User: Which surface of the REDY-like protein HapK, from Actinomycetes, does this antibody Fv cover?

Target: MLRAVFVRTLKAGVTYEQFMEAWVPEDVDDYPAKVSVSRNAADDRQVITILELDMSVAEFEDKRTALTRPDALERLAEIVDTTELAGLYEDVFGNKDL

Starting design: VH: QVQLQQSGPRLVRPSQTLSLTCAISGDSVNKELIAWSWIRQSPSRGLEWLGRTYVRTSWYNDYAVSVKSRITVNPDTSRNQFTLQLNSVTPEDTALYYCARALHSPFFDLIQYWGQGTLVTVSS VL: QSALTQPASVSGSPGQSITISCTGTSSEVRNLNDVTWYQQHPDKAPKVLLYYATKRLSGVSSRFSGSKSGNTASLTISGLQAEDQADYHCSSLVSSTYHVFGGGTKLTVL

Predicted structure:
């Protein structure tokens, strides 16, 4: 299991709803990843986006063309102030592993 | 409408520094998910990506291996522009230089908007 | 020389289809998913036609299509028109960091 993780601070006055409108695909159920978006409890301008991908790193190189859309990046560029973290992570441990 | 306006000298002497400026209108150089890039074109080498600058929490640069020891790309947020400096030029640096705006993320870089180019001749 | 090899020139007649190849020649070009195709008319900057080897940028004619097989990406222009006479470039993103360009292909419309 891979996780693509993005921690971003939105521009002042940008709402969570505006952030979702910028990048969410038209058909969320057909999107090739399970997505979660959370706000920082202490800073409502900061959001974390996590894409859960049931694939290897090698498979990700072949399949990432379905995840990145230029139109979504263009819209995000208008509302994102900073990206504090952007990375691809492999799962190592979960509570079920205890 | 995004426009990129290039300026700088068209003739540079060998061993000197080539300096070019790219002024941005209809957009901001200080914009996340954008990389500001320099590409050159010559008959002998074709198109050659030189480097980029982009912002996240701070400014970052990436440079082509072939020029990494001689190149600097700097943003100028106060003037809404970015610059190219290429040190120690030789006649092989004679080329048509383009600035460009790329859509950028960790896994994607698409050079989409280009300036009109500046032909720089390196000659004695 | 370049990690991407293109034919120097191709030609075709109006209404025909032509194909321009872009072949990866080094291990640094791991796959052709990051191939971008550009059209460049004389005295103009390059213009993006396709990204991710096969996807048309918005506003690009459906006469332009891309494919890939093995270590070769291909640009096909159907219904060739006089205005298609230009230089065509492929590029690939290497290590998610820098772009490498092919040598370019001059298309002549006879």
């Amino acid at each position: 299991m891979l996780r693509a993780v993005f921690v971003r601070t939105l521009k002042a006055g940008v709402t969570y709803e505006q952030f979702m409108e910028a990048w969410v695909p038209e058909d969320v159920d057909d999107y090739p990843a399970k997505v979660s978006v959370s706000r920082n409890a202490a800073d409502d301008r900061q959001v974390i986006t996590i894409l859960e991908l049931d694939m290897s790193v090698a498979e990700f190189e072949d399949k990432r063309t379905a995840l990145t859309r230029p139109d979504a990046l263009e819209r995000l560029a208008e509302i994102v102030d900073t990206t504090e973290l952007a990375g691809l992570y492999e799962d190592v441990f979960g509570n079920k592993d205890l | 409408q995004v426009q990129l306006q290039q300026s700088g000298p068209r003739l540079v002497r060998p061993s000197q520094t080539l300096s070019l400026t790219c002024a941005i209108s209809g957009d901001s150089v200080n914009k996340e998910l954008i990389a500001w890039s320099w590409i050159r074109q010559s008959p002998s080498r074709g198109l050659e990506w030189l480097g980029r600058t982009y912002v996240r929490t701070s400014w970052y640069n990436d440079y082509a291996v072939s020029v990494k020891s001689r190149i600097t790309v700097n943003p100028d947020t106060s003037r809404n522009q970015f610059t190219l400096q290429l040190n120690s030029v030789t006649p092989e640096d004679t080329a048509l230089y383009y600035c460009a705006r790329a859509l950028h993320s960790p896994f994607f870089d698409l050079i989409q908007y280009w300036g009109q180019g500046t032909l720089v001749t390196v000659s004695s | 020389q370049s990690a991407l090899t293109q034919p120097a020139s191709v030609s075709g007649s109006p209404g025909q289809s032509i194909t321009i190849s872009c072949t990866g020649t080094s291990s640094e070009v791991r796959n052709l998913n990051d191939v971008t195709w550009y059209q460049q008319h004389p005295d103009k900057a390059p213009k993006v036609l396709l990204y991710y080897a096969t996807k048309r940028l918005s506003g690009v004619s459906s006469r332009f299509s891309g494919s890939k097989s093995g270590n070769t990406a291909s640009l096909t222009i159907s219904g060739l028109q006089a205005e298609d006479q230009a230089d065509y470039h492929c590029s690939s993103l290497v290590s998610s960091t820098y772009h490498v360009f092919g040598g370019g292909t001059k298309l002549t419309v006879l």

Advisor: It covers a largely helical stretch from target Phe60 to Glu78 and continues along a strand to Ala86. Hydrophobic target residues such as Pro70 and Leu73 lie under CDR-H3, flanked by the charged Arg64 and Glu74. All structures and binding effects here are computed, with no experimental measurement behind them. Numbering runs sequentially along each chain, and binder residues are marked VH or VL.

User: Does VH Phe107Gln hurt binding?

Advisor: Yes, it is predicted to hurt badly. In the starting design, this CDR-H3 phenylalanine rests against target Phe60 while its backbone hydrogen bonds to target Arg64. The mutant has no reliable binding pose, which suggests that a polar amide cannot replace the ring's packing.

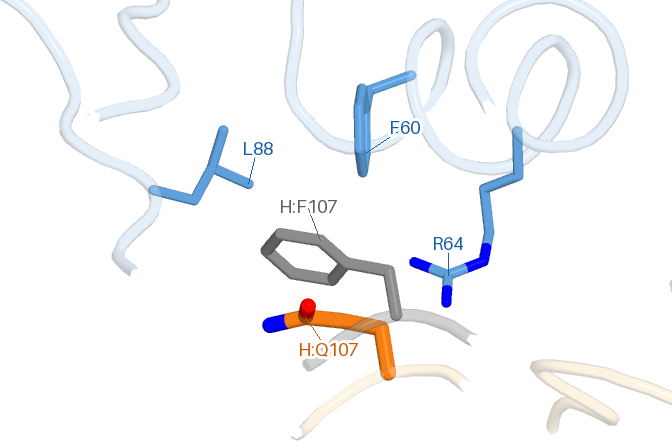
VH Phe107Gln is shown with the old side chain gray, the new one orange, and target Phe60, Arg64 and Leu88 blue. These views use one predicted model apiece and draw its polar contacts as dashes; the description keeps to bonds found in a majority of the models.

User: What would you expect VH Leu103Glu + VH Phe108Tyr + VL Tyr51His to do to binding strength?

Advisor: Probably weaken it, according to the prediction. All three original side chains touch target Pro70, and both VH residues also meet target Leu73. The mutant sits differently: VH Glu103 has no stable contact, VH Tyr108 grazes target Arg64, and VL His51 grazes target Leu73. Added polarity may suit this hydrophobic patch poorly, but no single substitution can be blamed.

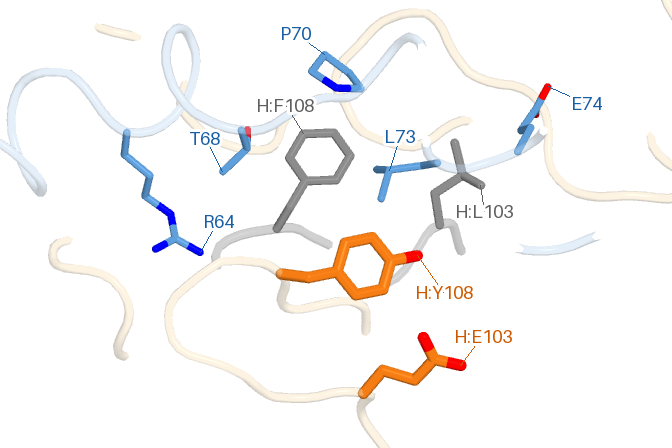
VH Leu103Glu + VH Phe108Tyr is shown with target Arg64, Thr68, Pro70, Leu73 and Glu74.

User: Say we put in VH Glu32Gln. Gain, loss, or no real change?

Advisor: A predicted gain, making this the best design so far. The CDR-H1 glutamate contacts target Val80 and Thr82 and hydrogen bonds to Thr83. Glutamine keeps these, adding target Asp81 and a hydrogen bond to the Thr83 backbone. An unfavorable approach between VH Asp27 and target Glu78 also disappears. In this setting, a neutral amide may fit the acidic surroundings better.

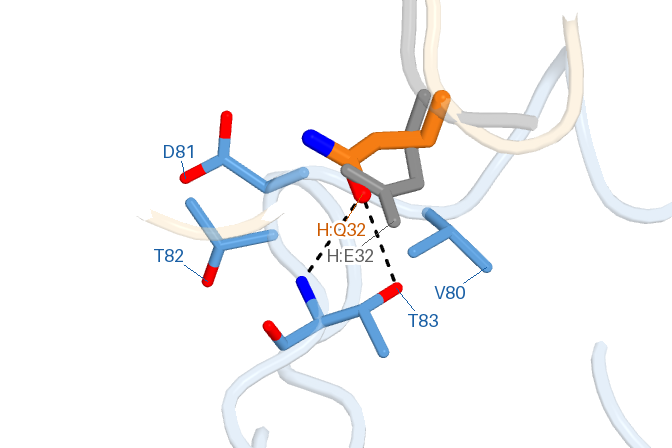
VH Glu32Gln is shown with target Val80, Asp81, Thr82 and Thr83.

User: How does VH Leu103Phe + VH Gln112His + VL Tyr51Trp alter recognition of the target?

Advisor: Predicted recognition worsens sharply. Beforehand, VH Leu103 and VL Tyr51 both lie against target Pro70, and VH Gln112 skims target Glu74. The mutant cannot be placed with confidence. Crowding around Pro70 is plausible, though the substitutions' effects are not separated here.

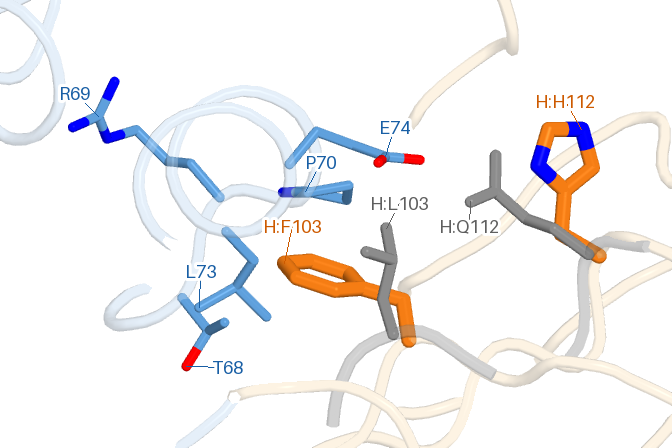
VH Leu103Phe + VH Gln112His is laid onto the earlier design's pose beside target Pro70, Leu73 and Glu74.

User: Describe how the VH Pro106Glu mutant binds compared with the best design so far.

Advisor: It is predicted to bind about equally well and is not kept. The CDR-H3 proline sits against target Phe6 and Ala86, whereas glutamate only brushes Ala86. The proline's packing therefore seems dispensable.

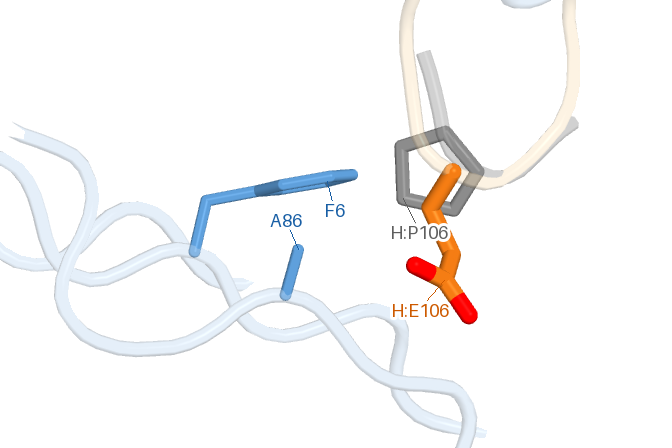
VH Pro106Glu is shown with target Phe6 and Ala86.

User: Would you expect VL Asn33Gln to loosen the binder's hold?

Advisor: No, the modelled hold is essentially unchanged, so asparagine stays. In CDR-L1, it hydrogen bonds to the target Asp62 backbone and touches Thr65. The longer glutamine instead leans on target Asp62 and Lys63, apparently an even trade.

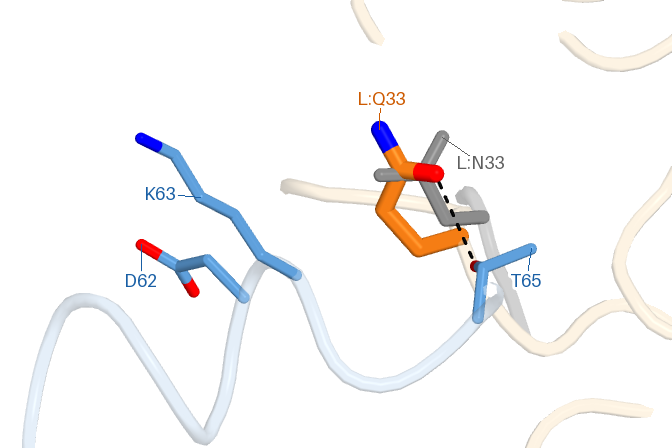
VL Asn33Gln is shown with target Asp62, Lys63 and Thr65.

User: Does VH Arg56Phe hurt binding?

Advisor: Yes, predicted binding suffers greatly. This CDR-H2 arginine lies against target Thr83, and with phenylalanine no dependable pose emerges. A flexible, positive side chain may suit this strand, which carries target Asp81 and Glu84, better than a rigid ring does.

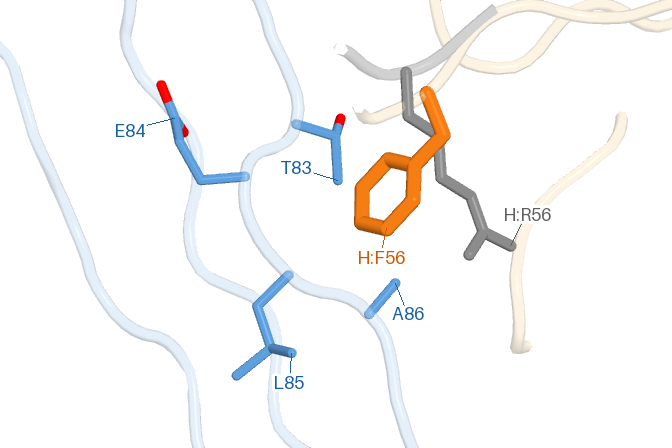
VH Arg56Phe is laid onto the earlier design's pose beside target Thr83, Glu84, Leu85 and Ala86.

User: What would you expect VH Leu103Tyr to do to binding strength, if anything?

Advisor: The prediction is a large weakening. Leucine nestles against target Pro70, Leu73 and Glu74, while the tyrosine mutant finds no convincing placement. A bulky ring with a polar tip probably fits poorly against this helix.

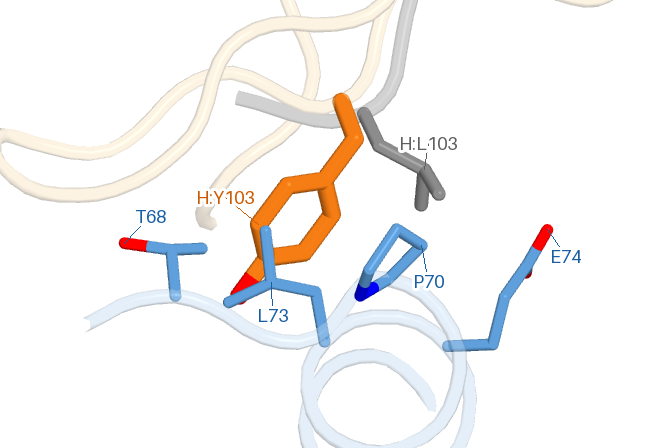
VH Leu103Tyr is laid onto the earlier design's pose beside target Thr68, Pro70, Leu73 and Glu74.

User: Say we introduce VH Ser105Ile. Gain, loss, or no real change?

Advisor: A predicted loss. This CDR-H3 serine touches target Leu73. Isoleucine keeps that contact and reaches target Phe6, but VH Pro106 loses its own contact with Phe6. The larger, branched side chain may disturb how the loop settles.

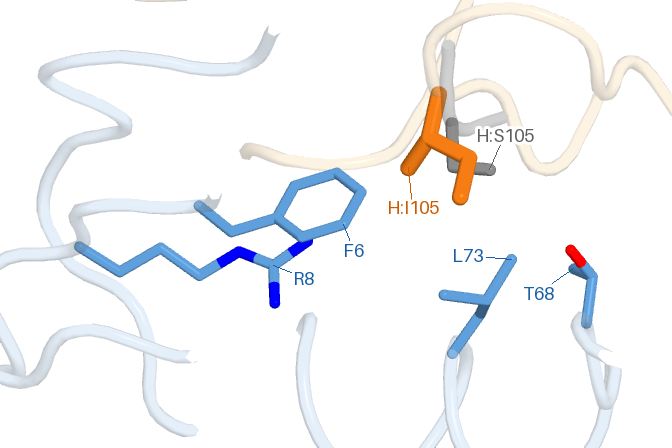
VH Ser105Ile is shown with target Phe6, Arg8, Thr68 and Leu73.

User: How does VH Gln112Phe alter recognition?

Advisor: Predicted recognition improves, and the substitution joins VH Gln32 in the best design so far. Both side chains merely graze target Glu74 from CDR-H3, so the local contacts do not explain the gain. Elsewhere, VL Asn31 now meets target Lys63 and VL Asp34 presses against target Arg64, suggesting an indirect effect on the fit.

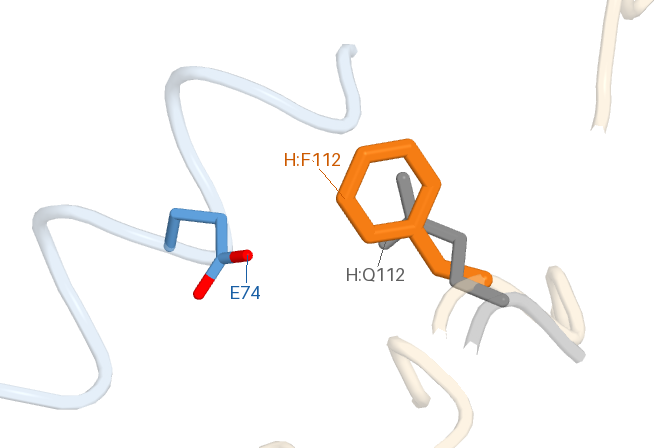
VH Gln112Phe is shown with target Glu74.

User: Describe how the VL Ser95Met mutant binds compared with the best design so far.

Advisor: Its computed binding is about the same, and serine stays. This CDR-L3 residue lightly touches target Arg64, while methionine finds no lasting contact. The extra hydrophobic length appears to go unused.

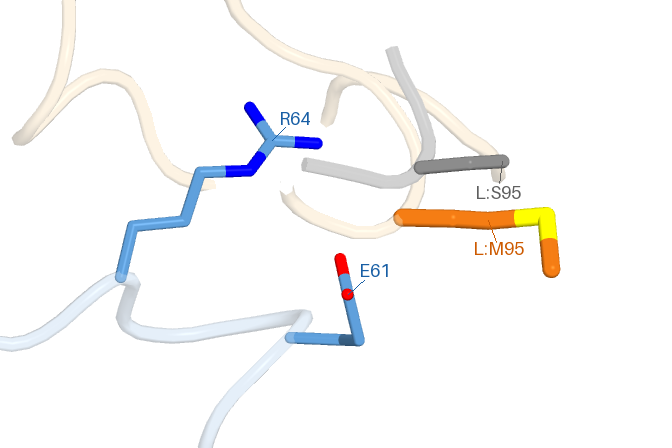
VL Ser95Met is shown with target Glu61 and Arg64.

User: Would you expect VH Leu33Phe + VH Ser105Asp + VL Thr97Ser to loosen the hold?

Advisor: Yes, the predicted hold loosens. In CDR-H1, VH Phe33 keeps leucine's contacts with target Leu76 and Ala77 and adds Arg8, Leu73 and Val80. VH Asp105 only skims target Thr68 and Leu73, and VL position 97 has no stable contact either way. Although VL Tyr52 gains target Thr65, VH Leu103, Pro106 and Leu110 lose target Leu73, Phe6 and Pro70, respectively. Poorer CDR-H3 packing may outweigh the gains, but which substitution causes it is unclear.

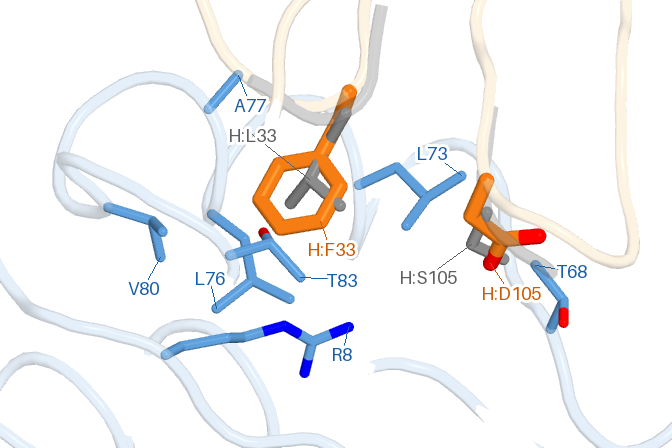
VH Leu33Phe + VH Ser105Asp is shown with target Arg8, Thr68, Leu73, Leu76, Ala77 and Val80.

User: Does VH Arg56Tyr hurt binding?

Advisor: Yes, it hurts predicted binding. Tyrosine touches target Thr83 as arginine does, while the VL contacts rearrange, gaining target Thr65 and Thr68 but losing Lys63. These changes offer no clear explanation. Since both aromatic replacements fare poorly, arginine's charge or flexibility may matter.

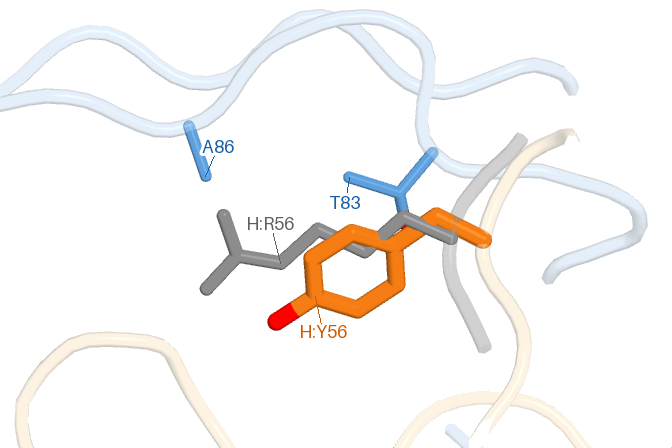
VH Arg56Tyr is shown with target Thr83 and Ala86.

User: What would you expect VL Tyr51Trp alone to do to binding strength?

Advisor: It is expected to weaken it severely. This framework tyrosine rests on target Pro70, and tryptophan leaves no trustworthy pose, perhaps because it is too large. That could suffice to explain the earlier triple mutant containing it, without showing that the other two substitutions are harmless.

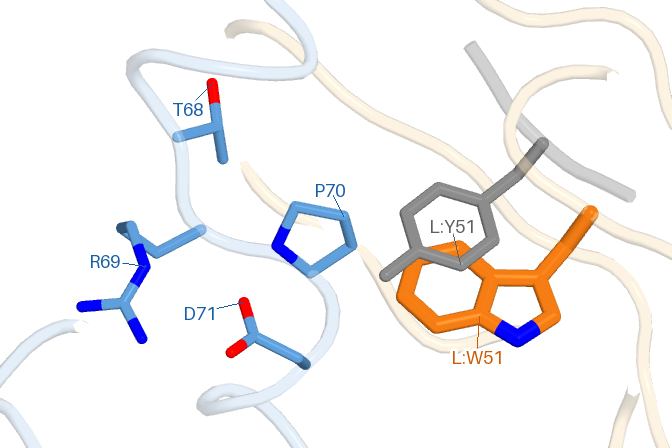
VL Tyr51Trp is shown with target Thr68, Arg69, Pro70 and Asp71.

User: Say we combine VH Pro106Glu + VH Phe108Thr + VL Leu93Tyr. Gain, loss, or no real change?

Advisor: A predicted gain, and all three enter the best design so far. VH Glu106 retains proline's contacts with target Phe6 and Ala86. VH Thr108 gives up the ring's packing against target Thr68, Pro70 and Leu73, making only glancing contacts. In CDR-L3, VL Tyr93 keeps the backbone hydrogen bond to target Arg64 and adds packing against it.

Meanwhile, VH Phe107 exchanges target Leu88 for Ala4, Leu51 and Leu67, and CDR-L1 loses contacts with target Lys63. A smaller neighbor may let VH Phe107 settle deeper, but the credit belongs to the combination.

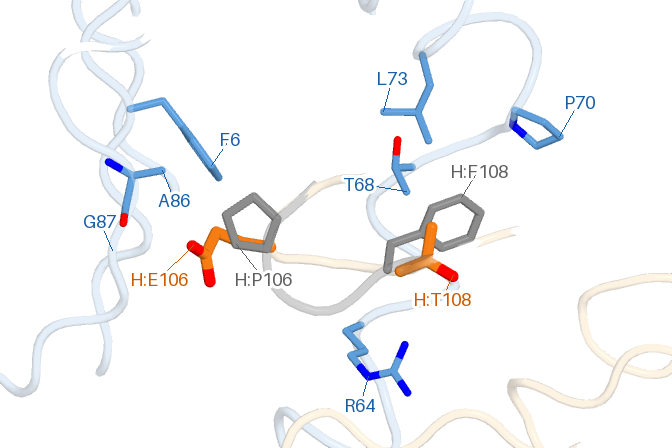
VH Pro106Glu + VH Phe108Thr is shown with target Phe6, Arg64, Thr68, Pro70, Leu73 and Ala86.

User: How does VH Thr57Ser alter recognition?

Advisor: Predicted recognition is essentially unchanged, and threonine stays. Serine preserves this CDR-H2 residue's backbone hydrogen bond to the target Thr83 backbone but loses contact with Glu84. VL Asn31 gains a hydrogen bond to target Asp62. Threonine's methyl group seems to matter little.

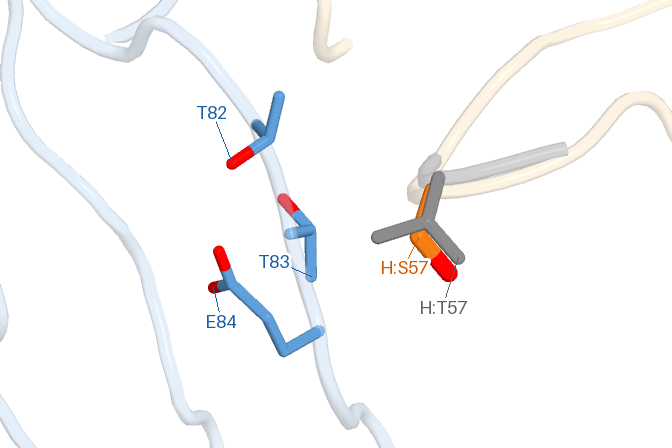
VH Thr57Ser is shown with target Thr82, Thr83 and Glu84.

User: Describe how VH Leu33Val + VH Thr57Ala + VH Leu103Asn binds compared with the best design so far.

Advisor: It is predicted to bind more weakly. VH Val33 keeps target Leu76 and Ala77 and adds Leu73. VH Ala57 retains the backbone bond to target Thr83 but loses Glu84. VH Asn103 still meets target Leu73 and Glu74, gaining a hydrogen bond to Glu74 but losing Pro70. That bond may not repay the lost hydrophobic packing, although the other substitutions could contribute.

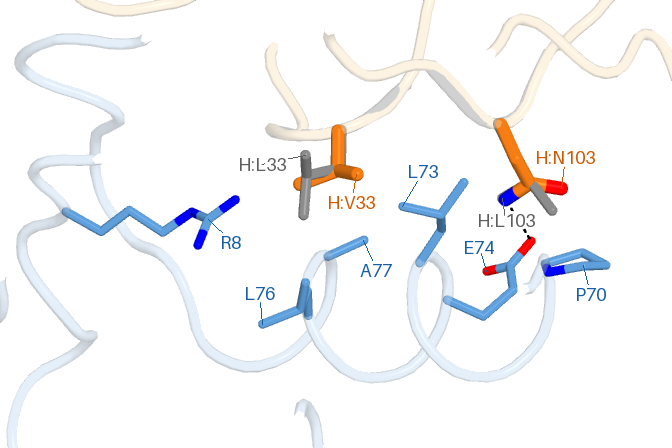
VH Leu33Val + VH Leu103Asn is shown with target Pro70, Leu73, Glu74, Leu76 and Ala77.

User: Would you expect VH Gln32Glu + VH Thr57Ser + VL Thr97Ser to loosen the hold?

Advisor: No, the computed hold is about the same, and none is kept. VH Glu32 loses target Asp81 but preserves the hydrogen bonding to Thr83, including its backbone. VH Ser57 now only brushes target Thr83 and Glu84, and VL position 97 still has no stable contact. VL Asn31 gains a hydrogen bond to target Asp62, while VL Tyr93 loses its packing against target Arg64 and VL Ser95 a hydrogen bond to target Glu61. Glutamine's earlier advantage may thus depend on its surroundings.

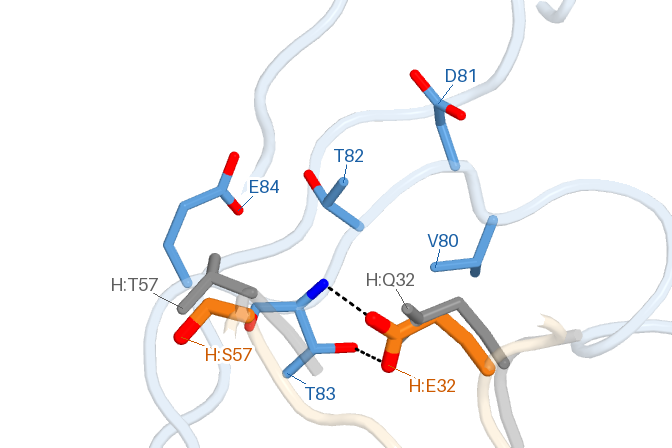
VH Gln32Glu + VH Thr57Ser is shown with target Val80, Asp81, Thr82, Thr83 and Glu84.

User: Which design is best overall?

Advisor: The one carrying VH Glu32Gln + VH Pro106Glu + VH Phe108Thr + VH Gln112Phe + VL Leu93Tyr. Its predicted binding is far better than the starting design's, and its interface is confidently modelled.

Final design: VH: QVQLQQSGPRLVRPSQTLSLTCAISGDSVNKQLIAWSWIRQSPSRGLEWLGRTYVRTSWYNDYAVSVKSRITVNPDTSRNQFTLQLNSVTPEDTALYYCARALHSEFTDLIFYWGQGTLVTVSS VL: QSALTQPASVSGSPGQSITISCTGTSSEVRNLNDVTWYQQHPDKAPKVLLYYATKRLSGVSSRFSGSKSGNTASLTISGLQAEDQADYHCSSYVSSTYHVFGGGTKLTVL

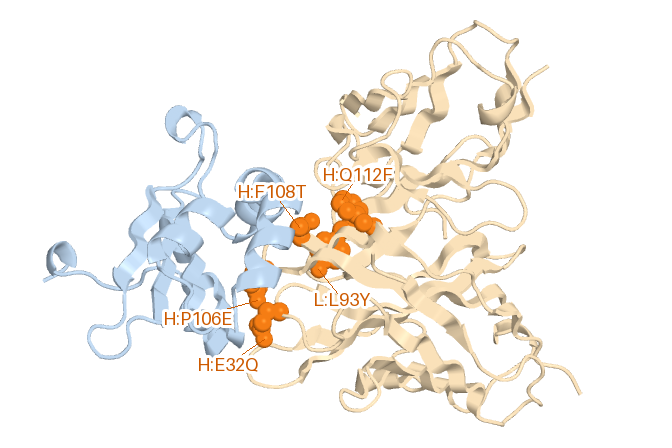
The whole final complex shows the target in pale blue, the binder in pale orange, and side chains that differ from the start as orange spheres.

User: What does this target want from a binder?

Advisor: The predictions favor a closely fitted hydrophobic center. The ring of VH Phe107 lies among target Ala4, Phe6, Leu51, Phe60 and Leu67. Target Pro70 is covered by VH Leu103, Leu110 and Phe112 and by VL Tyr51, with leucine preferred at VH 103 and tyrosine at VL 51.

Around that center, the favored design uses polar partners. VH Gln32 and the VH Thr57 backbone hydrogen bond to target Thr83, with VH Arg56 alongside. VH Lys31, VH Arg101 and VL Asp34 form salt bridges with target Glu78, Glu74 and Arg64, respectively, though no mutant tests them. Threonine at VH 108 and tyrosine at VL 93 are favored as a set with VH Glu106.

The predictions argue against glutamine at VH 107, aromatic rings at VH 56, tyrosine at VH 103, isoleucine in place of the small VH Ser105, and tryptophan at VL 51. Other replacements at VH 103 and 105 also fare poorly, though seen only in combinations. Extra contacts alone do not ensure better predicted binding, especially when existing CDR-H3 packing is lost.